# A nanobody against the strands and loops of a Dscam-like protein

The site considered here, on the Down syndrome cell adhesion molecule-like protein 1 homolog of Schizophora flies, poses a mixed chemical problem. Long basic side chains lie beside small aliphatic ones, so a binder must accommodate charge while covering a surface with little bulk to grip. All structures and binding effects below come from computation, not measurement.

Target sequence: MPRELRCKAKNKAASSEYSAALIVNVPPKITPFDFGDTPTNVEDSVSVMCLIANGDLPIDIEWFFNDYGISSYSGINVVKGGKRNSVLSIDSVQARHAGKYSCRAKNHAAAVNYTTELIVNGTPTS

Starting nanobody: QVQLQESGGGLVQAGDSLRLSCAASGRTSSINTMGWFRQAPGKEREFVAGIDRSGSGTFYADFVKGRFTISRDNVKNTVYLQMNSLKPEDTAVYYCAASNLNYIAFRAGGYDYWGQGTQVTVSS

The predicted pose of the binder on its target:
């Protein structure tokens, strides 16, 4: 969050003080999300939405899997649903999809991150 | 109160690496976000990198371009900045900063605690 800047201006013959307009740069705020209370079975479909509940536009939304940027080639799809949300979907969950999923939201003032874990039941594909 | 102490600065040649450390002490349980800023003579402090409490949420200024890595050890209450492929323009005093807010602010005003700074000088 950018801090509000406040200055005072005084009207005096030999001195000055200043007041500045309130400058508000609201940082992004991510609504918590998860893949549900129970582990996911292999071949299930899952999706989660990174919703930015607050923050000055424009907002950049990125996804990470185990701290690496997301690519759709591994059965993970990302769709931007507007200015304030991004949906991550896995049509057919495999063992390789188990791990940490993070959404990062950034505007000009700040970045915020939210992480949840996908736990997958079933036989590893090796 | 929280006290921050940087270490690891020095004089190196272009292309070299340095690792900065910042140890936090005092009431460290209230610290959420930590970060690194730098200040060259005659310039304002500029954001370099930030990291959230989890250690996974990281963000880097554009000039870093993959050369620096921020990390933290919450057991030691220490944040690190691994700086690789150093350039003369990286010459600055590097400051550790900390905040109780749950986001990474890009401006210095978003941080409540500051270290004294450590000098990094990169010769060509």
């Amino acid at each position: 969050m950018p801090r509000e800047l406040r200055c005072k201006a005084k009207n005096k013959a030999a001195s000055s003080e200043y007041s500045a307009a309130l400058i508000v740069n609201v940082p992004p705020k991510i609504t918590p999300f998860d893949f549900g209370d129970t582990p996911t079975n292999v071949e299930d479909s899952v999706s989660v939405m990174c919703l930015i509940a607050n923050g000055d536009l424009p907002i950049d939304i990125e996804w990470f899997f185990n701290d690496y940027g997301i690519s759709s080639y591994s059965g993970i799809n990302v769709v931007k649903g507007g200015k304030r949300n991004s949906v991550l979907s896995i049509d057919s969950v495999q063992a390789r999809h188990a791990g940490k999923y993070s959404c990062r939201a950034k505007n000009h003032a700040a970045a915020v991150n939210y992480t949840t874990e996908l736990i997958v039941n079933g036989t590893p594909t090796s | 109160q929280v006290q921050l102490q940087e270490s690891g600065g020095g004089l190196v040649q272009a292309g070299d690496s340095l690792r900065l450390s910042c140890a936090a002490s005092g009431r460290t349980s209230s610290i959420n976000t930590m970060g690194w800023f730098r200040q060259a003579p005659g310039k304002e402090r500029e954001f370099v990198a930030g990291i959230d409490r989890s250690g996974s949420g990281t963000f880097y200024a554009d000039f870093v371009k993959g050369r620096f890595t921020i990390s933290r050890d919450n057991v030691k209450n220490t944040v690190y900045l691994q700086m690789n492929s150093l350039k003369p323009e990286d010459t600055a005093v590097y400051y550790c900063a900390a905040s109780n807010l749950n986001y990474i602010a890009f401006r210095a005003g978003g941080y409540d605690y500051w270290g004294q700074g450590t000098q990094v000088t990169v010769s060509s």

Numbering runs sequentially along each chain, without an antibody scheme. Every mutation is in the binder, and each step is compared with the parent, the best design up to that point.

## The CDR2 and CDR3 contacts

Initially, the binder's CDR2 hydrogen-bonds to target Lys100 through Ser56 and rests Phe59 on target Arg104, Lys106 and Ala111. In CDR3, Tyr103 and Phe106 add packing, while the backbones of Ile104 and Phe106 pair with target Ala111 and Ala109, respectively.

In step 1, G57N+F59D+Y103M, compared with the parent, produces far looser predicted binding. No reliable pose emerges. Binder Gly57 only grazes target Asn113 in the parent, but the other mutations remove aromatic rings, including the one against target Pro27, Ala110 and Val112. Lost packing is a plausible cause, and the starting design remains the parent.

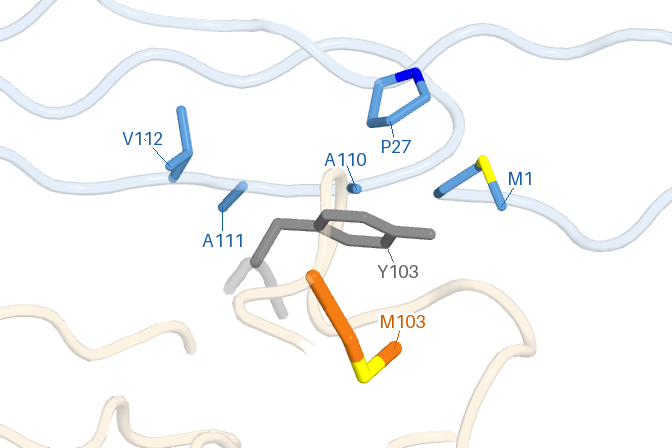
Y103M laid onto the parent's pose near target Pro27, Ala110 and Val112, with the old side chain gray, the new one orange and target residues blue. Each close-up shows one of several predicted models, with close polar atoms joined by dashes; a bond that most other predictions lack is treated as absent in the text.

For predicted binding, G57F+I104R in step 2 is very harmful. The complex is again undefined, and the pair is dropped. Arginine could in principle keep binder Ile104's backbone bond to target Ala111, but it brings positive charge toward an already basic site. Replacing the glycine may also crowd CDR2.

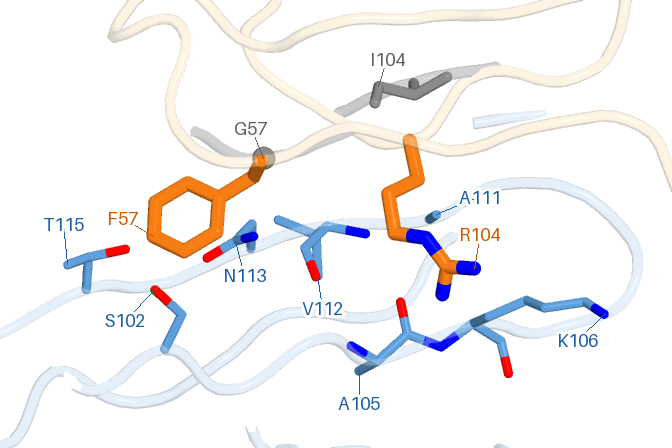
G57F+I104R laid onto the parent's pose near target Lys106, Ala111 and Asn113.

## Around the target's His108–Ala110 loop

Step 3, F59H+A105P+F106Y, is expected to weaken the complex greatly. The pose shifts, and binder His59 lacks phenylalanine's packing on target Arg104. Binder Tyr106 gains hydrogen bonds to the backbone of target Asn107 and Ala110 but leaves target Lys106. Binder Pro105, like the alanine, hardly reaches the target, though it may constrain CDR3. The added bonds evidently do not compensate, and the parent stands.

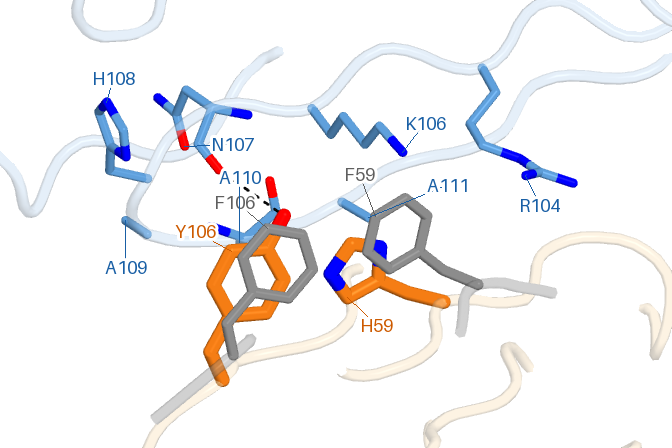
F59H+F106Y beside target Arg104, Lys106 and the Asn107–Ala111 stretch.

With F59S+F106N in step 4, the binder is predicted to bind much less strongly. No dependable pose is found, and the parent is kept. Its two phenylalanines cover target Ala111 and the hydrocarbon stem of target Lys106, a role that small polar side chains probably cannot fill.

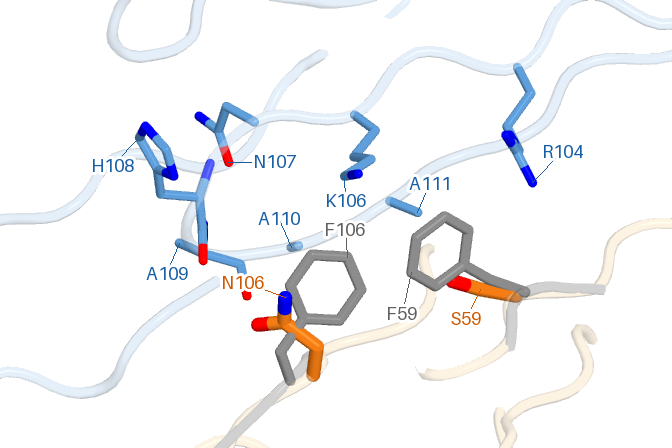
F59S+F106N laid onto the parent's pose near target Arg104, Lys106 and Ala111.

Per the model, F59D+F106N in step 5 probably impairs recognition severely. Aspartate at binder position 59 might seem to suit target Arg104 and Lys106, yet no convincing pose results. Complementary charge apparently cannot make up for losing both rings, and this pair is also discarded.

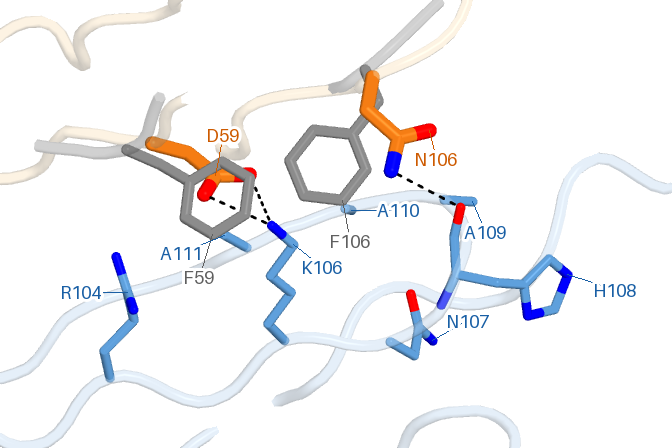
F59D+F106N with target Arg104, Lys106, His108 and Ala111.

Predicted binding under L101A+F106N in step 6 is greatly impaired. The binder has no settled placement despite retaining Phe59. Its Leu101 makes no steady target contact in the parent, so suspicion falls on the lost ring over target His108 through Ala111. Neither mutation is kept.

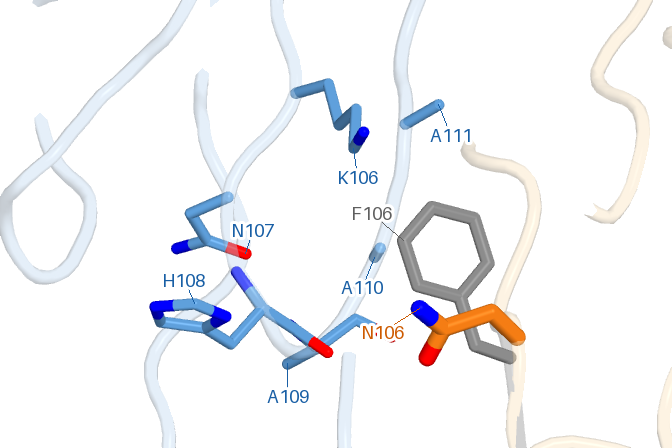
F106N laid onto the parent's pose along target Lys106 through Ala111.

In step 7, I104V+F106Y produces tighter predicted binding than the parent. Both binder positions keep their backbone bonds, and Tyr106 covers target His108 through Ala111 while releasing target Lys106. As the pose shifts, the backbones of binder Ser56 and Thr58 gain hydrogen bonds to target Arg104, and binder Phe59 reaches target Val112. The benefit may therefore arise from reseating CDR2, though neither mutation can be credited alone. This variant becomes the parent, and it suggests that tyrosine was not by itself the problem in step 3.

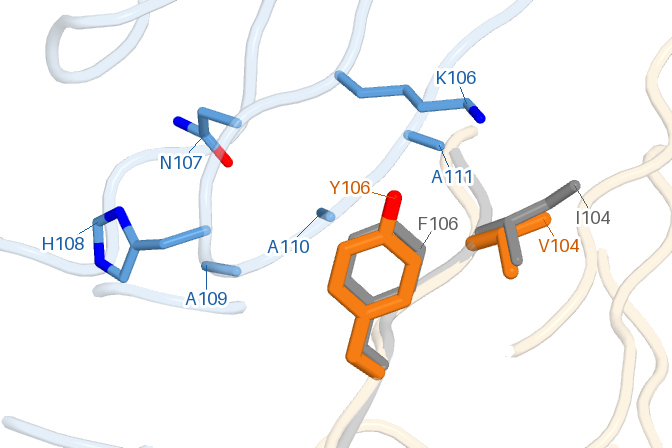
I104V+F106Y against target His108, Ala109, Ala110 and Ala111.

## The strand face and its neighbors

For predicted binding, G57S+G110A in step 8 is highly detrimental. No reliable pose remains, and the pair is rejected. Contacts do not explain this, since binder Gly57 only brushes target Asn113 and binder Gly110 has no steady partner. Either glycine may permit a backbone shape that its loop needs.

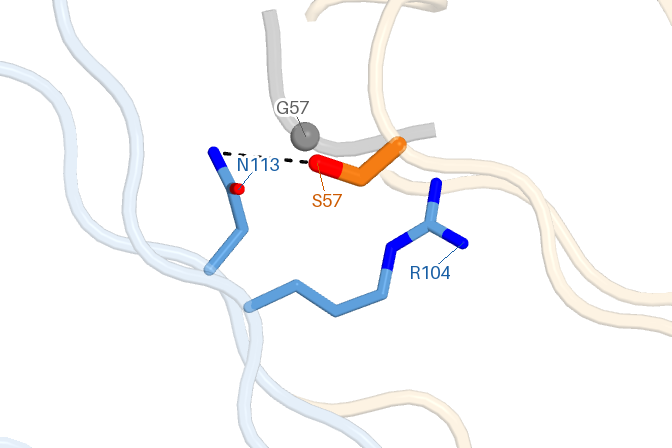
G57S near target Arg104 and Asn113.

Step 9, F59H+Y103M+A105K, is expected to destabilize the complex severely. The variant cannot be placed with confidence and is set aside. In the parent, binder Phe59 spans target Arg104, Lys106 and Ala111 through Asn113, while binder Tyr103 covers the Pro27 patch. Both contacts are put at risk, and binder Lys105 adds charge where alanine only skimmed target Ala109 and Ala110.

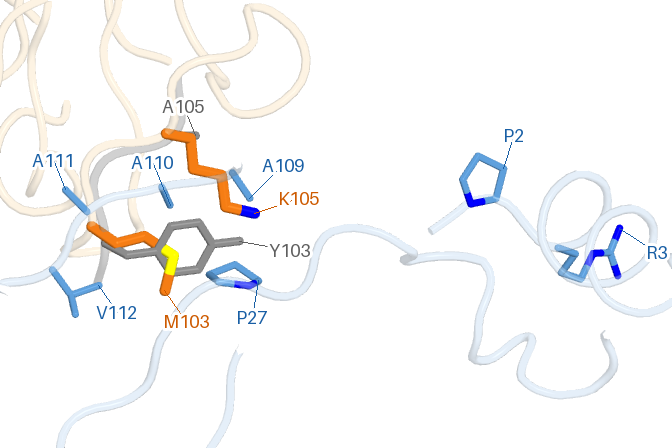
Y103M+A105K near target Pro27, Ala109, Ala110 and Val112.

Given S56D+T58W+L101A in step 10, the binder is predicted to bind more strongly. Binder Asp56 turns serine's hydrogen bond with target Lys100 into a salt bridge, keeps the backbone bond to target Arg104 and packs against target Thr115. Binder Trp58 trades threonine's backbone bond for packing on target Phe64 and Arg104, surfaces well suited to a broad indole ring.

These gains plausibly outweigh Asp56's proximity to the like-charged target Asp67 and the loss of binder Phe59's contact with target Asn113. Binder position 101 still has no steady contact. All three mutations pass into the new parent, their separate contributions unresolved.

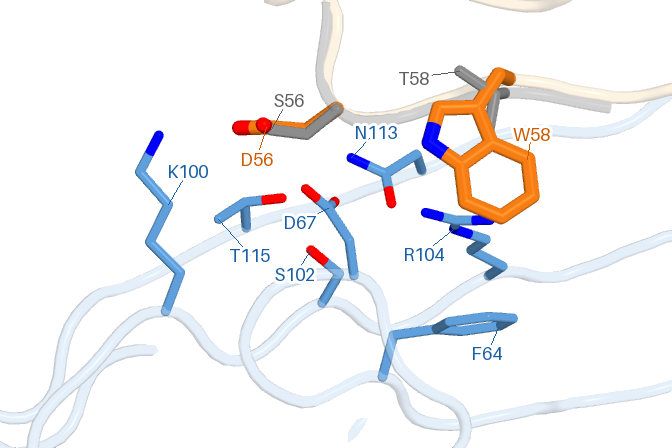
S56D+T58W among target Phe64, Asp67, Lys100, Arg104 and Thr115.

## The Pro27 patch and the strand at Ala111

Per the model, Y103T+A105V+R107T in step 11 probably damages recognition greatly. Binder Thr103 still meets target Pro27 and Val112 but, unlike tyrosine, misses Ala110. Binder Val105 stays peripheral, and Thr107 loses arginine's faint contact with target Asn25. Although binder Tyr106 gains a bond to the target Ala110 backbone, Phe59 leaves target Lys106. Thinner packing may explain the decline, and the parent is unchanged.

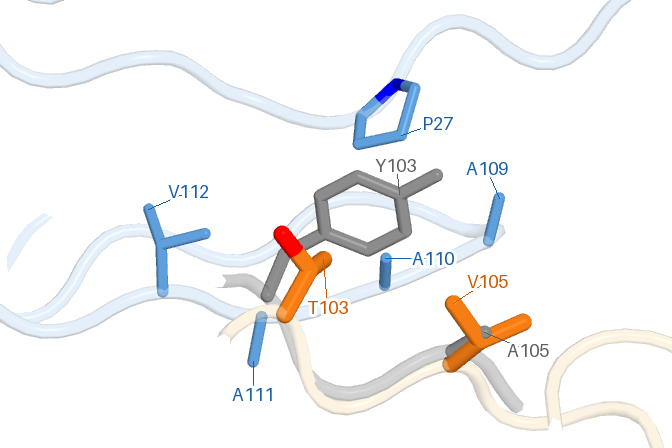
Y103T+A105V facing target Pro27, Ala109, Ala110 and Val112.

Predicted binding under D52E+V104F in step 12 is impaired. Binder position 52 remains barely in contact with target Asn113, while Phe104 keeps the backbone pairing and adds packing on target Ala111. Binder Trp58 and Tyr106 gain hydrogen bonds, and Asp56 escapes target Asp67. However, Asp56 loses its backbone bond to target Arg104, and binder Phe59 slips off target Val112. Those losses may matter more, and the pair is not retained.

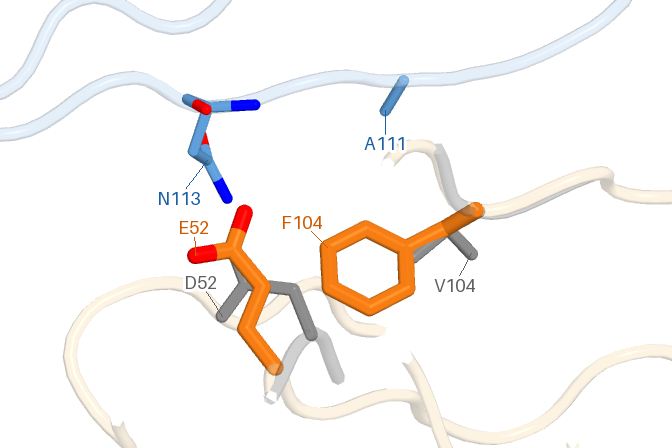
D52E+V104F beside target Ala111 and Asn113.

In step 13, N102Y+Y103W+Y106I produces much looser predicted binding than the parent. Binder Tyr102 now packs on target Val112, but Trp103 loses that same contact. Binder Ile106 keeps its backbone bond and reaches target Lys106, which Phe59 leaves, yet it no longer covers target His108 or Ala111. A branched aliphatic group seems a poor substitute for the flat ring, though the mutations are not separable. The parent stays.

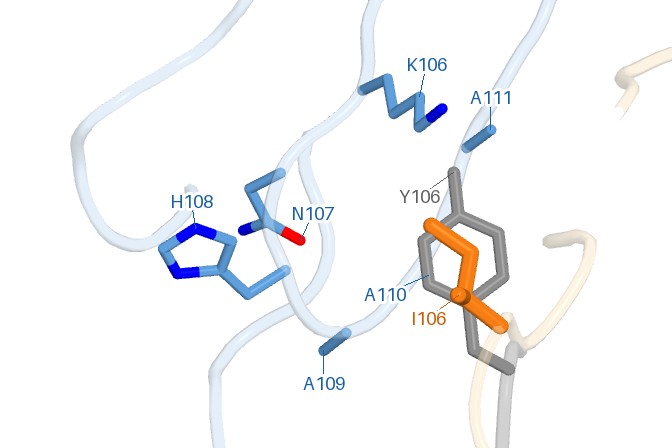
Y106I against target Lys106, His108, Ala109, Ala110 and Ala111.

## The CDR2 turn near Lys100 and Asn113

For predicted binding, D56Q+R107H in step 14 is harmful. Binder Gln56 keeps the backbone bond to target Arg104 and the packing on target Thr115, but forfeits the Lys100 salt bridge along with the repulsion from Asp67. Binder His107 grazes target His108 and Ala109 instead of Asn25, and binder Phe59 loses target Lys106. The result is consistent with the salt bridge being worth its cost, and the parent is kept.

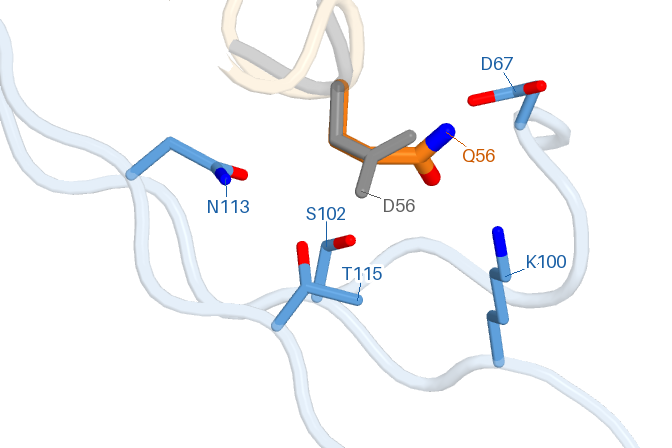
D56Q near target Asp67, Lys100 and Thr115.

Step 15, S54T+G57R+V104I, is expected to weaken the complex greatly. No credible pose survives, so the variant is dropped. Binder Ser54 and Gly57 only graze target Asn113 in the parent, and Ile104 paired with target Ala111 in the starting design. The likeliest culprit is G57R, which replaces a flexible glycine with a cation near a basic surface.

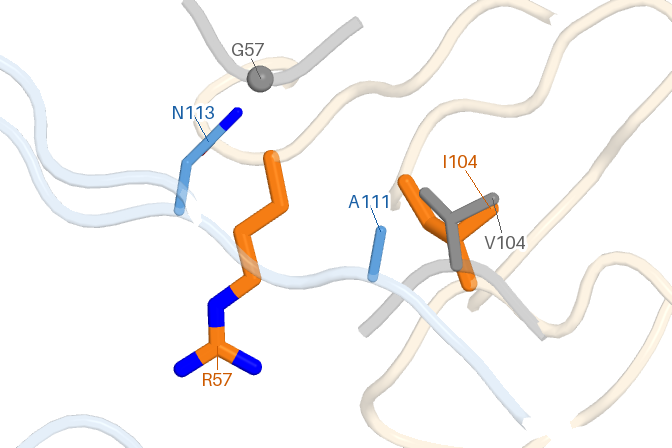
G57R+V104I near target Ala111 and Asn113.

## The assembled interface

The best design comes from step 10 and carries S56D+T58W+L101A+I104V+F106Y. It is predicted to bind far better than the starting nanobody, with a confidently modelled interface.

Final nanobody: QVQLQESGGGLVQAGDSLRLSCAASGRTSSINTMGWFRQAPGKEREFVAGIDRSGDGWFYADFVKGRFTISRDNVKNTVYLQMNSLKPEDTAVYYCAASNANYVAYRAGGYDYWGQGTQVTVSS

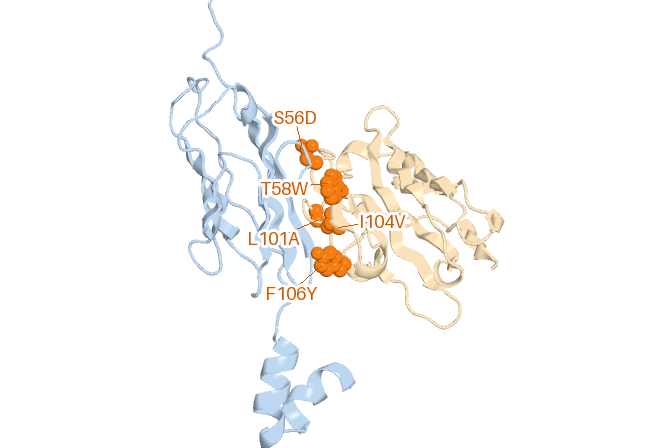
The final complex, with the target pale blue, the binder pale orange and side chains that differ from the start as orange spheres.

The predictions favor a binder that combines aromatic packing with backbone pairing. In CDR2, they favor aspartate at position 56 for target Lys100, tryptophan at 58 for target Phe64 and Arg104, and phenylalanine at 59 across target Arg104, Lys106, Ala111 and Val112. In CDR3, they favor tyrosine at 103 over target Pro27, Ala110 and Val112, a compact valine at 104 whose backbone pairs with target Ala111, and tyrosine at 106 covering target His108 through Ala111 while its backbone pairs with Ala109.

They disfavor replacing binder Gly57, giving up the rings at binder positions 59, 103 or 106, and adding positive charge beside the interface, although each was tested only alongside other mutations. Extra hydrogen bonds do not appear to repay the loss of established packing.